# Designing a minibinder against a Burkholderiaceae cellulose synthase

This site on a Burkholderiaceae cellulose synthase posed a mixed chemical problem. Its strands displayed hydrophobic side chains among polar ones, and its loops carried flexible lysine and arginine. A binder had to cover the nonpolar surface while leaving the polar groups paired or hydrated.

Target sequence: MATRQKLQIVGITERTGVSAKTGKPYCMRTAQCILHQEKPEGTQLVVGTILLPNEVKGAAVGEFLADFEFMQSRDGALVPTIVELHPYGSSTQKPTAKAGQGLAATA

Starting binder, a helical design of 66 residues: DIEFLNSLSNKEFDAILDAFVDLYRRMLKGGPSALSRSELRFFERFYFYFSQIAPEVLEEVEKEAQ

In silico complex, binder last:
């Protein structure tokens, strides 16, 4: 079974192009995330960036329960990979912009 | 590693992908011994990410080798 953890997506970037050497397209989607880990000493927040596989649907800014599987890279490292995102609670839409939050630098 | 790839300009990303393709072609033709130690480390490090990002590119290289 996949490991299910709370994942907050705060941003998504997408890079597309075509390989000049092969003529074939590529697509890289990444999520800027906060992972919420429940530990005996309290909730730990881990900030990071993770690849969004193209087959993963429903990715947007928001809170999710993410199913992870560990894949092994060719160099032997175990790489956590998102296999599915489940919207957390009833919140599936982008939050309304709100002045005065003060959590990040903004213009 | 994904943060590294994400930080690249489009030109830099394309150059990294092109280098990976060249190494993959050499690997498929002559096996791991066709690559230097540092080239093999680069190939093995990025193969997972490019298999997710650019599966059609990798498939094309594999077809060329058959």
């Amino acid at each position: 079974m996949a490991t299910r953890q709370k994942l907050q997506i705060v941003g998504i970037t997408e890079r597309t192009g075509v390989s000049a050497k092969t003529g074939k397209p590529y697509c890289m989607r990444t999520a800027q995330c906060i992972l919420h880990q429940e530990k005996p000493e309290g909730t730990q927040l881990v900030v990071g960036t993770i690849l969004l596989p193209n087959e993963v649907k429903g990715a947007a800014v928001g809170e999710f329960l993410a199913d992870f599987e560990f894949m092994q890279s060719r160099d032997g490292a175990l790489v956590p990979t998102i296999v599915e995102l489940h919207p957390y609670g009833s919140s599936t839409q982008k939050p309304t912009a709100k002045a005065g939050q003060g959590l990040a630098a903004t213009a | 590693d994904i943060e590294f790839l994400n930080s690249l300009s489009n030109k830099e990303f394309d150059a990294i992908l092109d280098a990976f393709v060249d190494l993959y072609r050499r690997m498929l033709k002559g096996g791991p011994s066709a690559l230097s130690r540092s080239e093999l480390r680069f190939f093995e490090r990025f193969y997972f990410y490019f298999s997710q990002i650019a599966p059609e590119v990798l498939e094309e290289v594999e077809k060329e080798a058959q």

All structures and outcomes here were computed rather than measured. Each design was compared with its parent, the best design up to that point, and substitutions were carried forward only where stated.

## 1. N10Q and Q52M

Binder N10 hydrogen-bonded to target R15, and binder Q52 lay against target L51. The design scored level with the parent. Q10 added bonds to target Y26 and the T16 backbone, and M52 reached target P53, but the extra contacts brought no net gain.

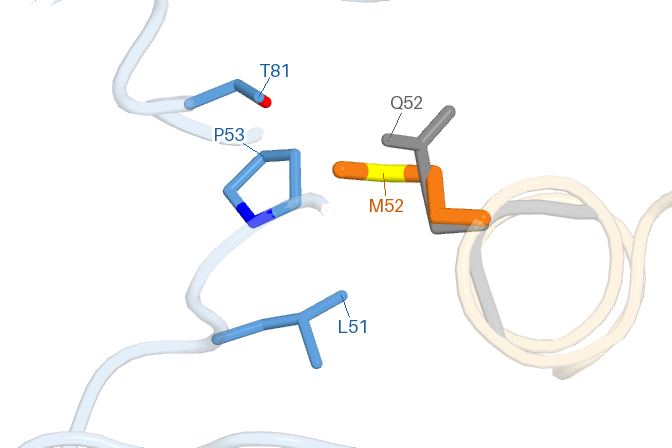
Q52M beside target L51, P53 and T81, with the old side chain gray, the new one orange and target residues blue. Only one of the repeated predictions is pictured each time, with dashes for its possible hydrogen bonds; the text counts only contacts that most of the models share.

## 2. I2L and N6R

Binder I2 touched target T30, T49 and L51, while binder N6 hydrogen-bonded to target T13 and T30. The pair was predicted to be harmless. L2 added target I50, and R6 lost both bonds but rested against target T30 and T49, perhaps trading polar contact for packing.

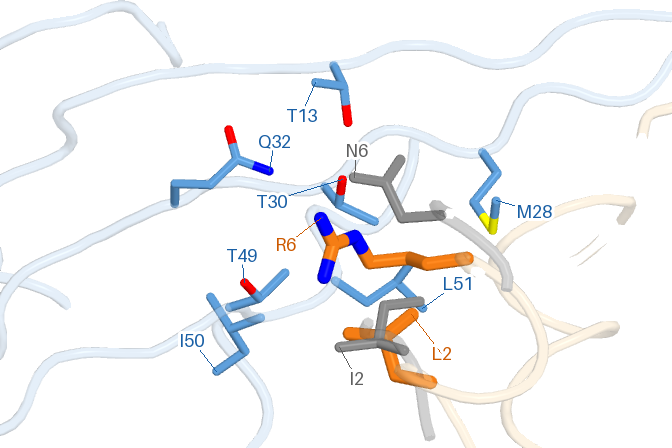
I2L and N6R near target T13, T30, T49, I50 and L51.

## 3. I53R and V57I

Binder I53 sat against target Y26, M28 and L51 and paired its backbone with target C27. Binder V57 met target S19, T22 and K24. The calculation strongly disfavored the design and could not place it reliably. A charge on the hydrophobic patch was a plausible cause, although the larger I57 may have contributed.

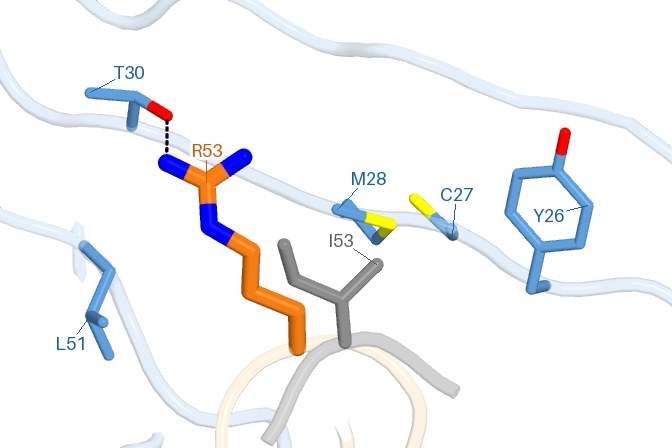
I53R near target Y26, C27, M28 and L51.

## 4. N10L, F13V and V21I

On the binder's second helix, N10 bonded to target R15, F13 covered target R15, Y26 and M28, and V21 touched target K21 and T22. The design scored below the parent. L10 exchanged its hydrogen bond for contact with target T16, V13 no longer reached R15, and I21 kept only K21. Losing side-chain contact with R15 probably mattered.

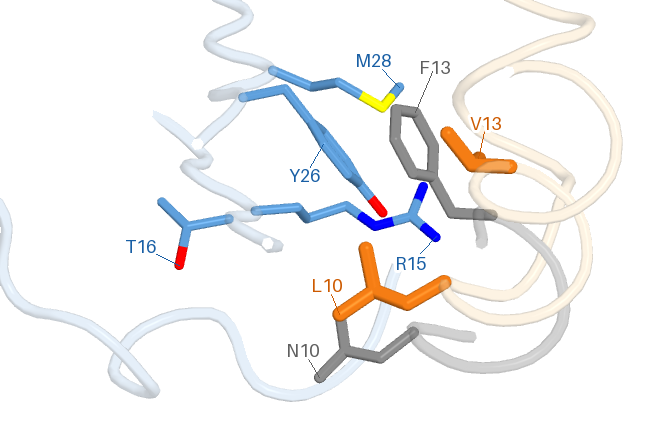
F13V and N10L beside target R15, T16, Y26 and M28.

## 5. N10D, Q52L and V57E

Binder N10 bonded to target R15, Q52 touched target L51, and V57 met target S19, T22 and K24. These substitutions were predicted to weaken binding. D10 formed a salt bridge with R15, L52 added target P53, and E57 hydrogen-bonded to S19 and T22. However, binder L17 and V21 lost their contacts with the target's S19–T22 stretch, suggesting that glutamate disturbed the packing there.

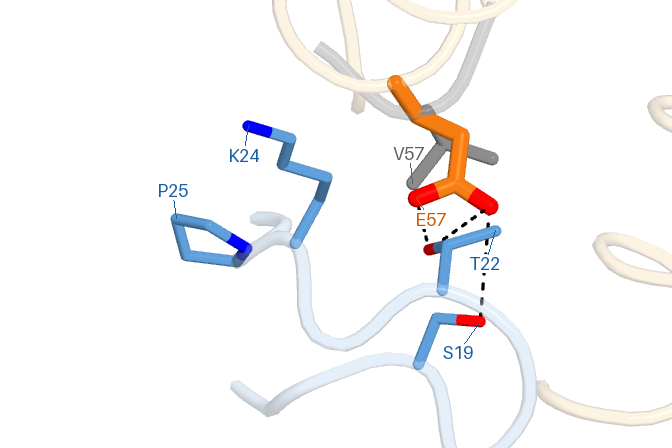
V57E near target S19, T22, K24 and P25.

## 6. L5M, D22H and Q52M

Binder L5 only grazed target R15 and M28, D22 formed a salt bridge with target K21, and Q52 touched target L51. The calculation favored this design, and it became the parent. M5 settled against M28, H22 made no persistent contact, and M52 kept L51 while its backbone bonded to target N54. Better packing may have outweighed the lost salt bridge, but no substitution was tested alone.

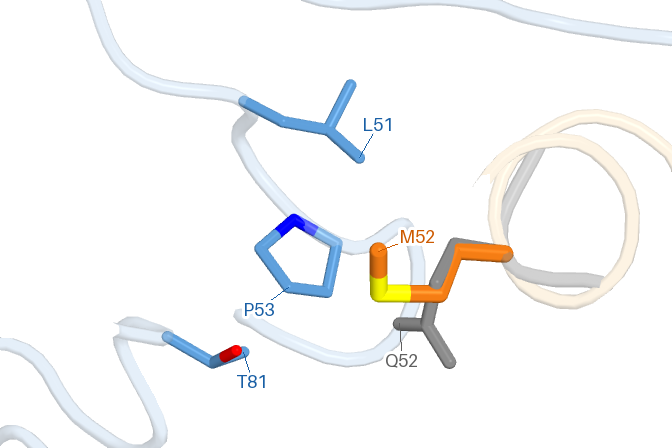
Q52M alongside target L51, P53 and T81.

## 7. D18E, F48H and V57Y

Binder D18 touched target K21, F48 covered target M71, S73 and V79, and V57 met target S19, T22 and K24. The design scored far below the parent, with no dependable binding arrangement. Tyrosine may have crowded the target loop, and histidine may have been too polar for M71 and V79.

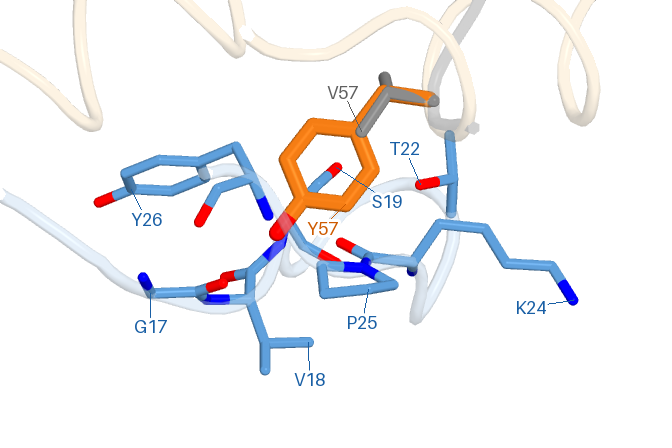
V57Y laid onto the parent's pose, near target S19, T22, K24 and Y26.

## 8. I2V and V57F

In this parent, binder I2 touched only target L51, while V57 still faced target S19, T22 and K24. The pair was predicted to be very harmful, and the binder's placement became uncertain. A ring at position 57 again may have been too bulky, though shortening I2 could also have been costly.

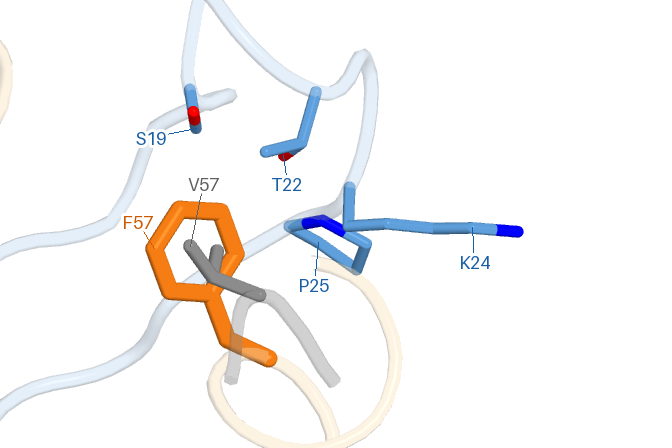
V57F superimposed on the parent's pose, beside target S19, T22, K24 and P25.

## 9. R45S and E60Y

Binder R45 made marginal contact with target D75, and E60 leaned on target T22 and K24. The calculation was essentially indifferent to the change. S45 touched target R74 and Y60 kept both of its neighbors, suggesting that neither original charge was essential.

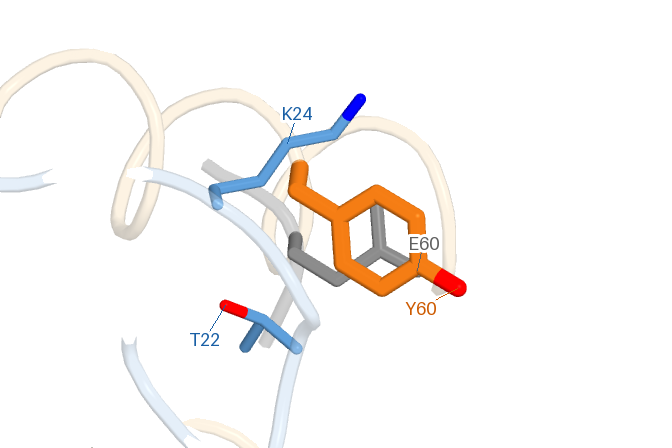
E60Y beside target T22 and K24.

## 10. I2V and F13K

Binder I2 contacted target L51, and F13 spanned target R15, Y26 and M28. The design was strongly disfavored by the calculation, which yielded no trustworthy complex. Lysine probably sacrificed aromatic packing while bringing a positive charge near R15, but its effect could not be separated from that of I2V.

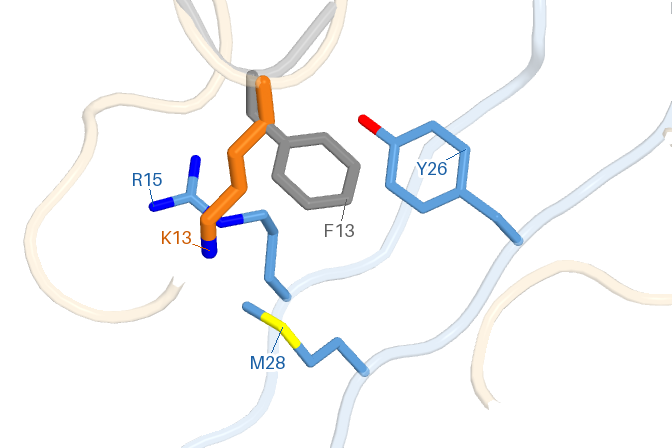
F13K laid onto the parent's pose, near target R15, Y26 and M28.

## 11. I2V, S9F and D18N

Binder I2 touched target L51, the backbone of loop residue S9 bonded to target R15, and D18 met target K21. The substitutions were predicted to weaken binding greatly. No reliable arrangement emerged to explain why. Designs 8, 10 and 11 shared I2V, which cast suspicion on it without isolating it.

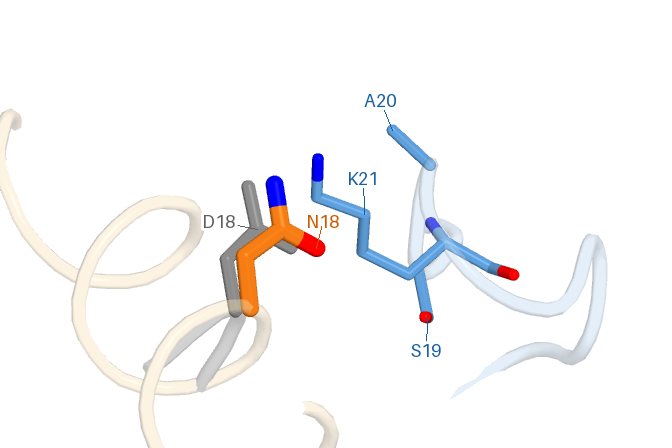
D18N superimposed on the parent's pose, near target S19, A20 and K21.

## 12. D14N and I53V

Binder D14 hydrogen-bonded to target Y26, and I53 engaged target Y26, C27, M28 and L51. This design scored far below the parent. N14 retained the hydrogen bond, while V53 lost Y26, kept the other contacts and gained a backbone bond to target N54. A neutral partner and a shorter side chain may have loosened the hold on Y26, but the contacts did not explain so large a drop.

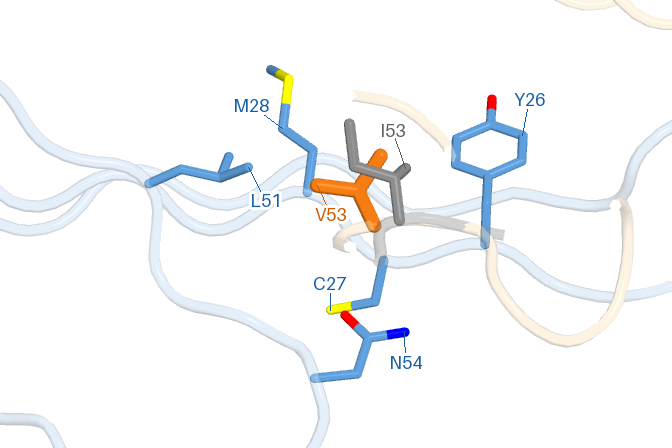
I53V among target Y26, C27, M28, L51 and N54.

## 13. N10W and Y47Q

Binder N10 bonded to target R15, and Y47 lay against target R74. The calculation heavily disfavored the pair. W10 touched target R15 and T16 without the hydrogen bond, Q47 had no lasting contact, and binder E44 sat near the like-charged target D75. Lost interactions and repulsion may both have contributed.

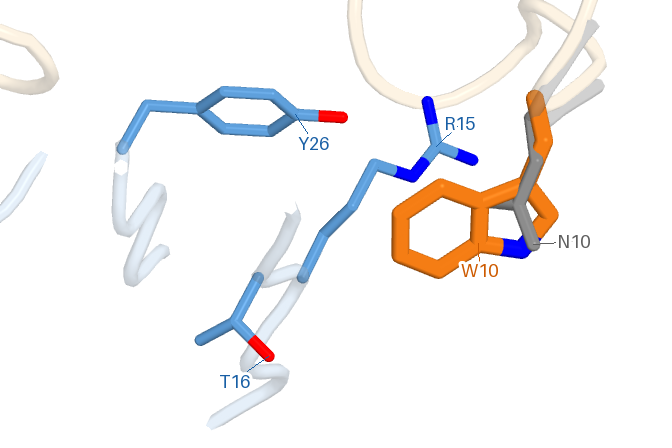
N10W near target R15, T16 and Y26.

## 14. M5L and F13V

Binder M5 touched target M28, while F13 covered target R15, Y26 and M28. The substitutions were predicted to be harmful. L5 made a backbone bond to R15 and V13 retained only Y26, so neither covered M28. Together with design 4, this suggested that valine was too small for position 13.

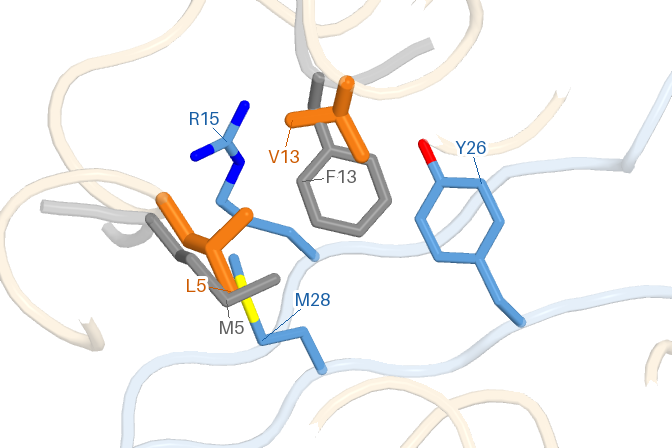
F13V and M5L beside target R15, Y26 and M28.

## 15. M27Y and F48L

Binder M27 had no consistent target contact, and F48 rested on target M71, S73 and V79. The design scored above the parent and replaced it. Y27 hydrogen-bonded to target R74, and L48 preserved the ring's contacts. Binder F43 also met R74, and the backbone of binder E44 paired with those of target R74 and D75. The new bond, the smaller leucine or both may have seated this target loop more closely.

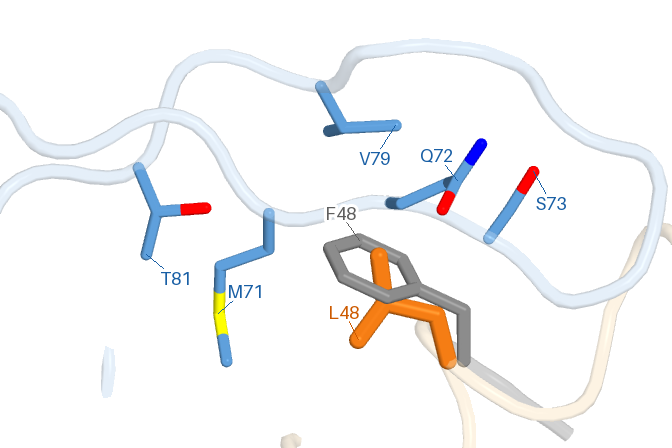
F48L near target M71, S73 and V79.

## 16. N6R and E56A

Binder N6 hydrogen-bonded to target T30, and E56 touched target P25. The pair was predicted to be neutral. R6 lay against target T30 and T49 without that bond, and A56 touched target K24 instead of P25. As in design 2, gains and losses appeared to cancel.

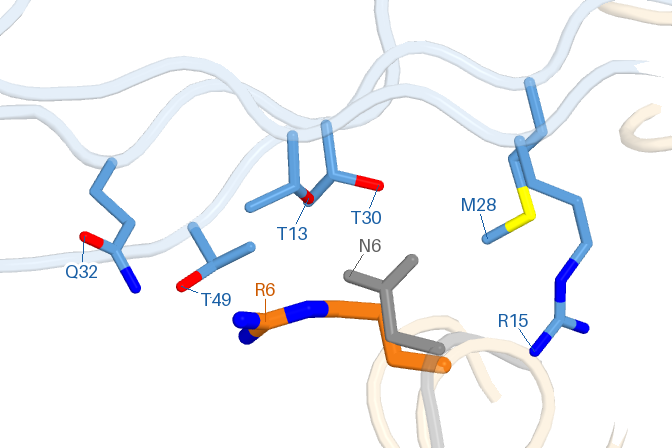
N6R near target T13, R15, T30 and T49.

## 17. D1S and N6R

Binder D1, at the chain's tip, had no stable target contact, while N6 bonded to target T30. The substitutions were predicted to strengthen binding, and both were kept. S1 stayed off the target, the R6 backbone bonded to target R15, and binder E3 gained a hydrogen bond to target T49, although E44 lost its backbone bond to target R74. Because earlier pairs containing N6R were neutral, D1S may have helped indirectly, perhaps by repositioning the first helix together with R6.

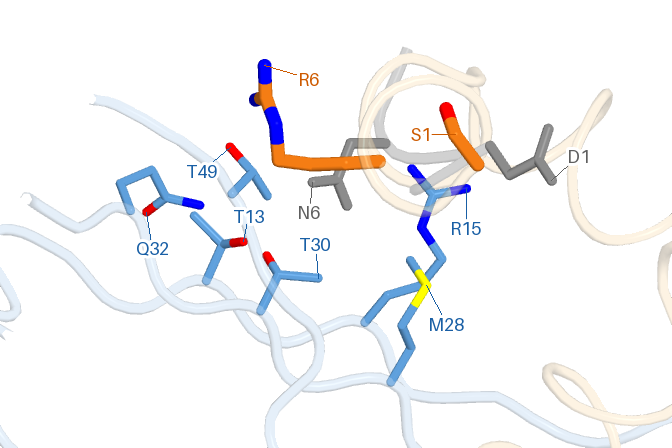
N6R and D1S, shown with target T13, R15, T30 and T49.

## The resulting binder

Design 17 was the best overall and scored far above the start. It carried D1S, L5M, N6R, D22H, M27Y, F48L and Q52M.

Final sequence: SIEFMRSLSNKEFDAILDAFVHLYRRYLKGGPSALSRSELRFFERFYLYFSMIAPEVLEEVEKEAQ

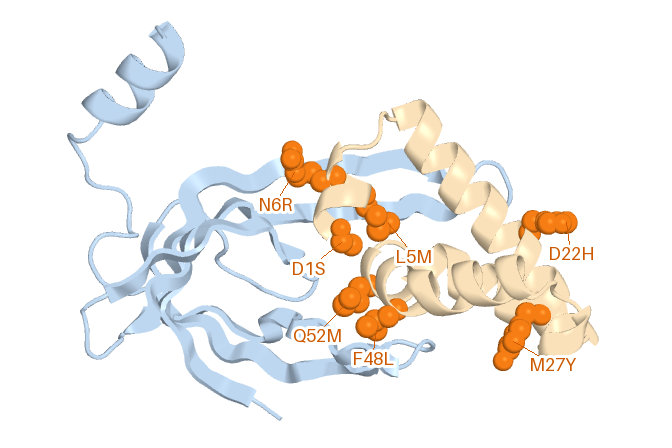
The final complex, with the target pale blue, the binder pale orange and the substituted side chains as orange spheres.

## What this target wants

The predictions favored a hydrophobic center, with binder F13 and I53 covering target Y26 and M28 and the I53 backbone paired with target C27. Around it, binder D14 bonded to Y26, binder backbone groups held target R15, and binder I2 and M52 covered target L51. On the flanks, the favored designs kept a compact V57 against target S19, T22 and K24, placed leucine at position 48 over target M71 and V79, and set aromatic F43 and Y47 beside target R74. Binder M5 and Y27 arrived in favored designs, but their contacts did not persist in the final complex.

Binder positions 6, 45, 56 and 60 tolerated change. The calculation disfavored designs that shortened I2, shrank or charged F13 or I53, enlarged V57, or replaced D14 or Y47 with an amide. Each of those changes came with others, so they are risks to avoid rather than proven individual causes.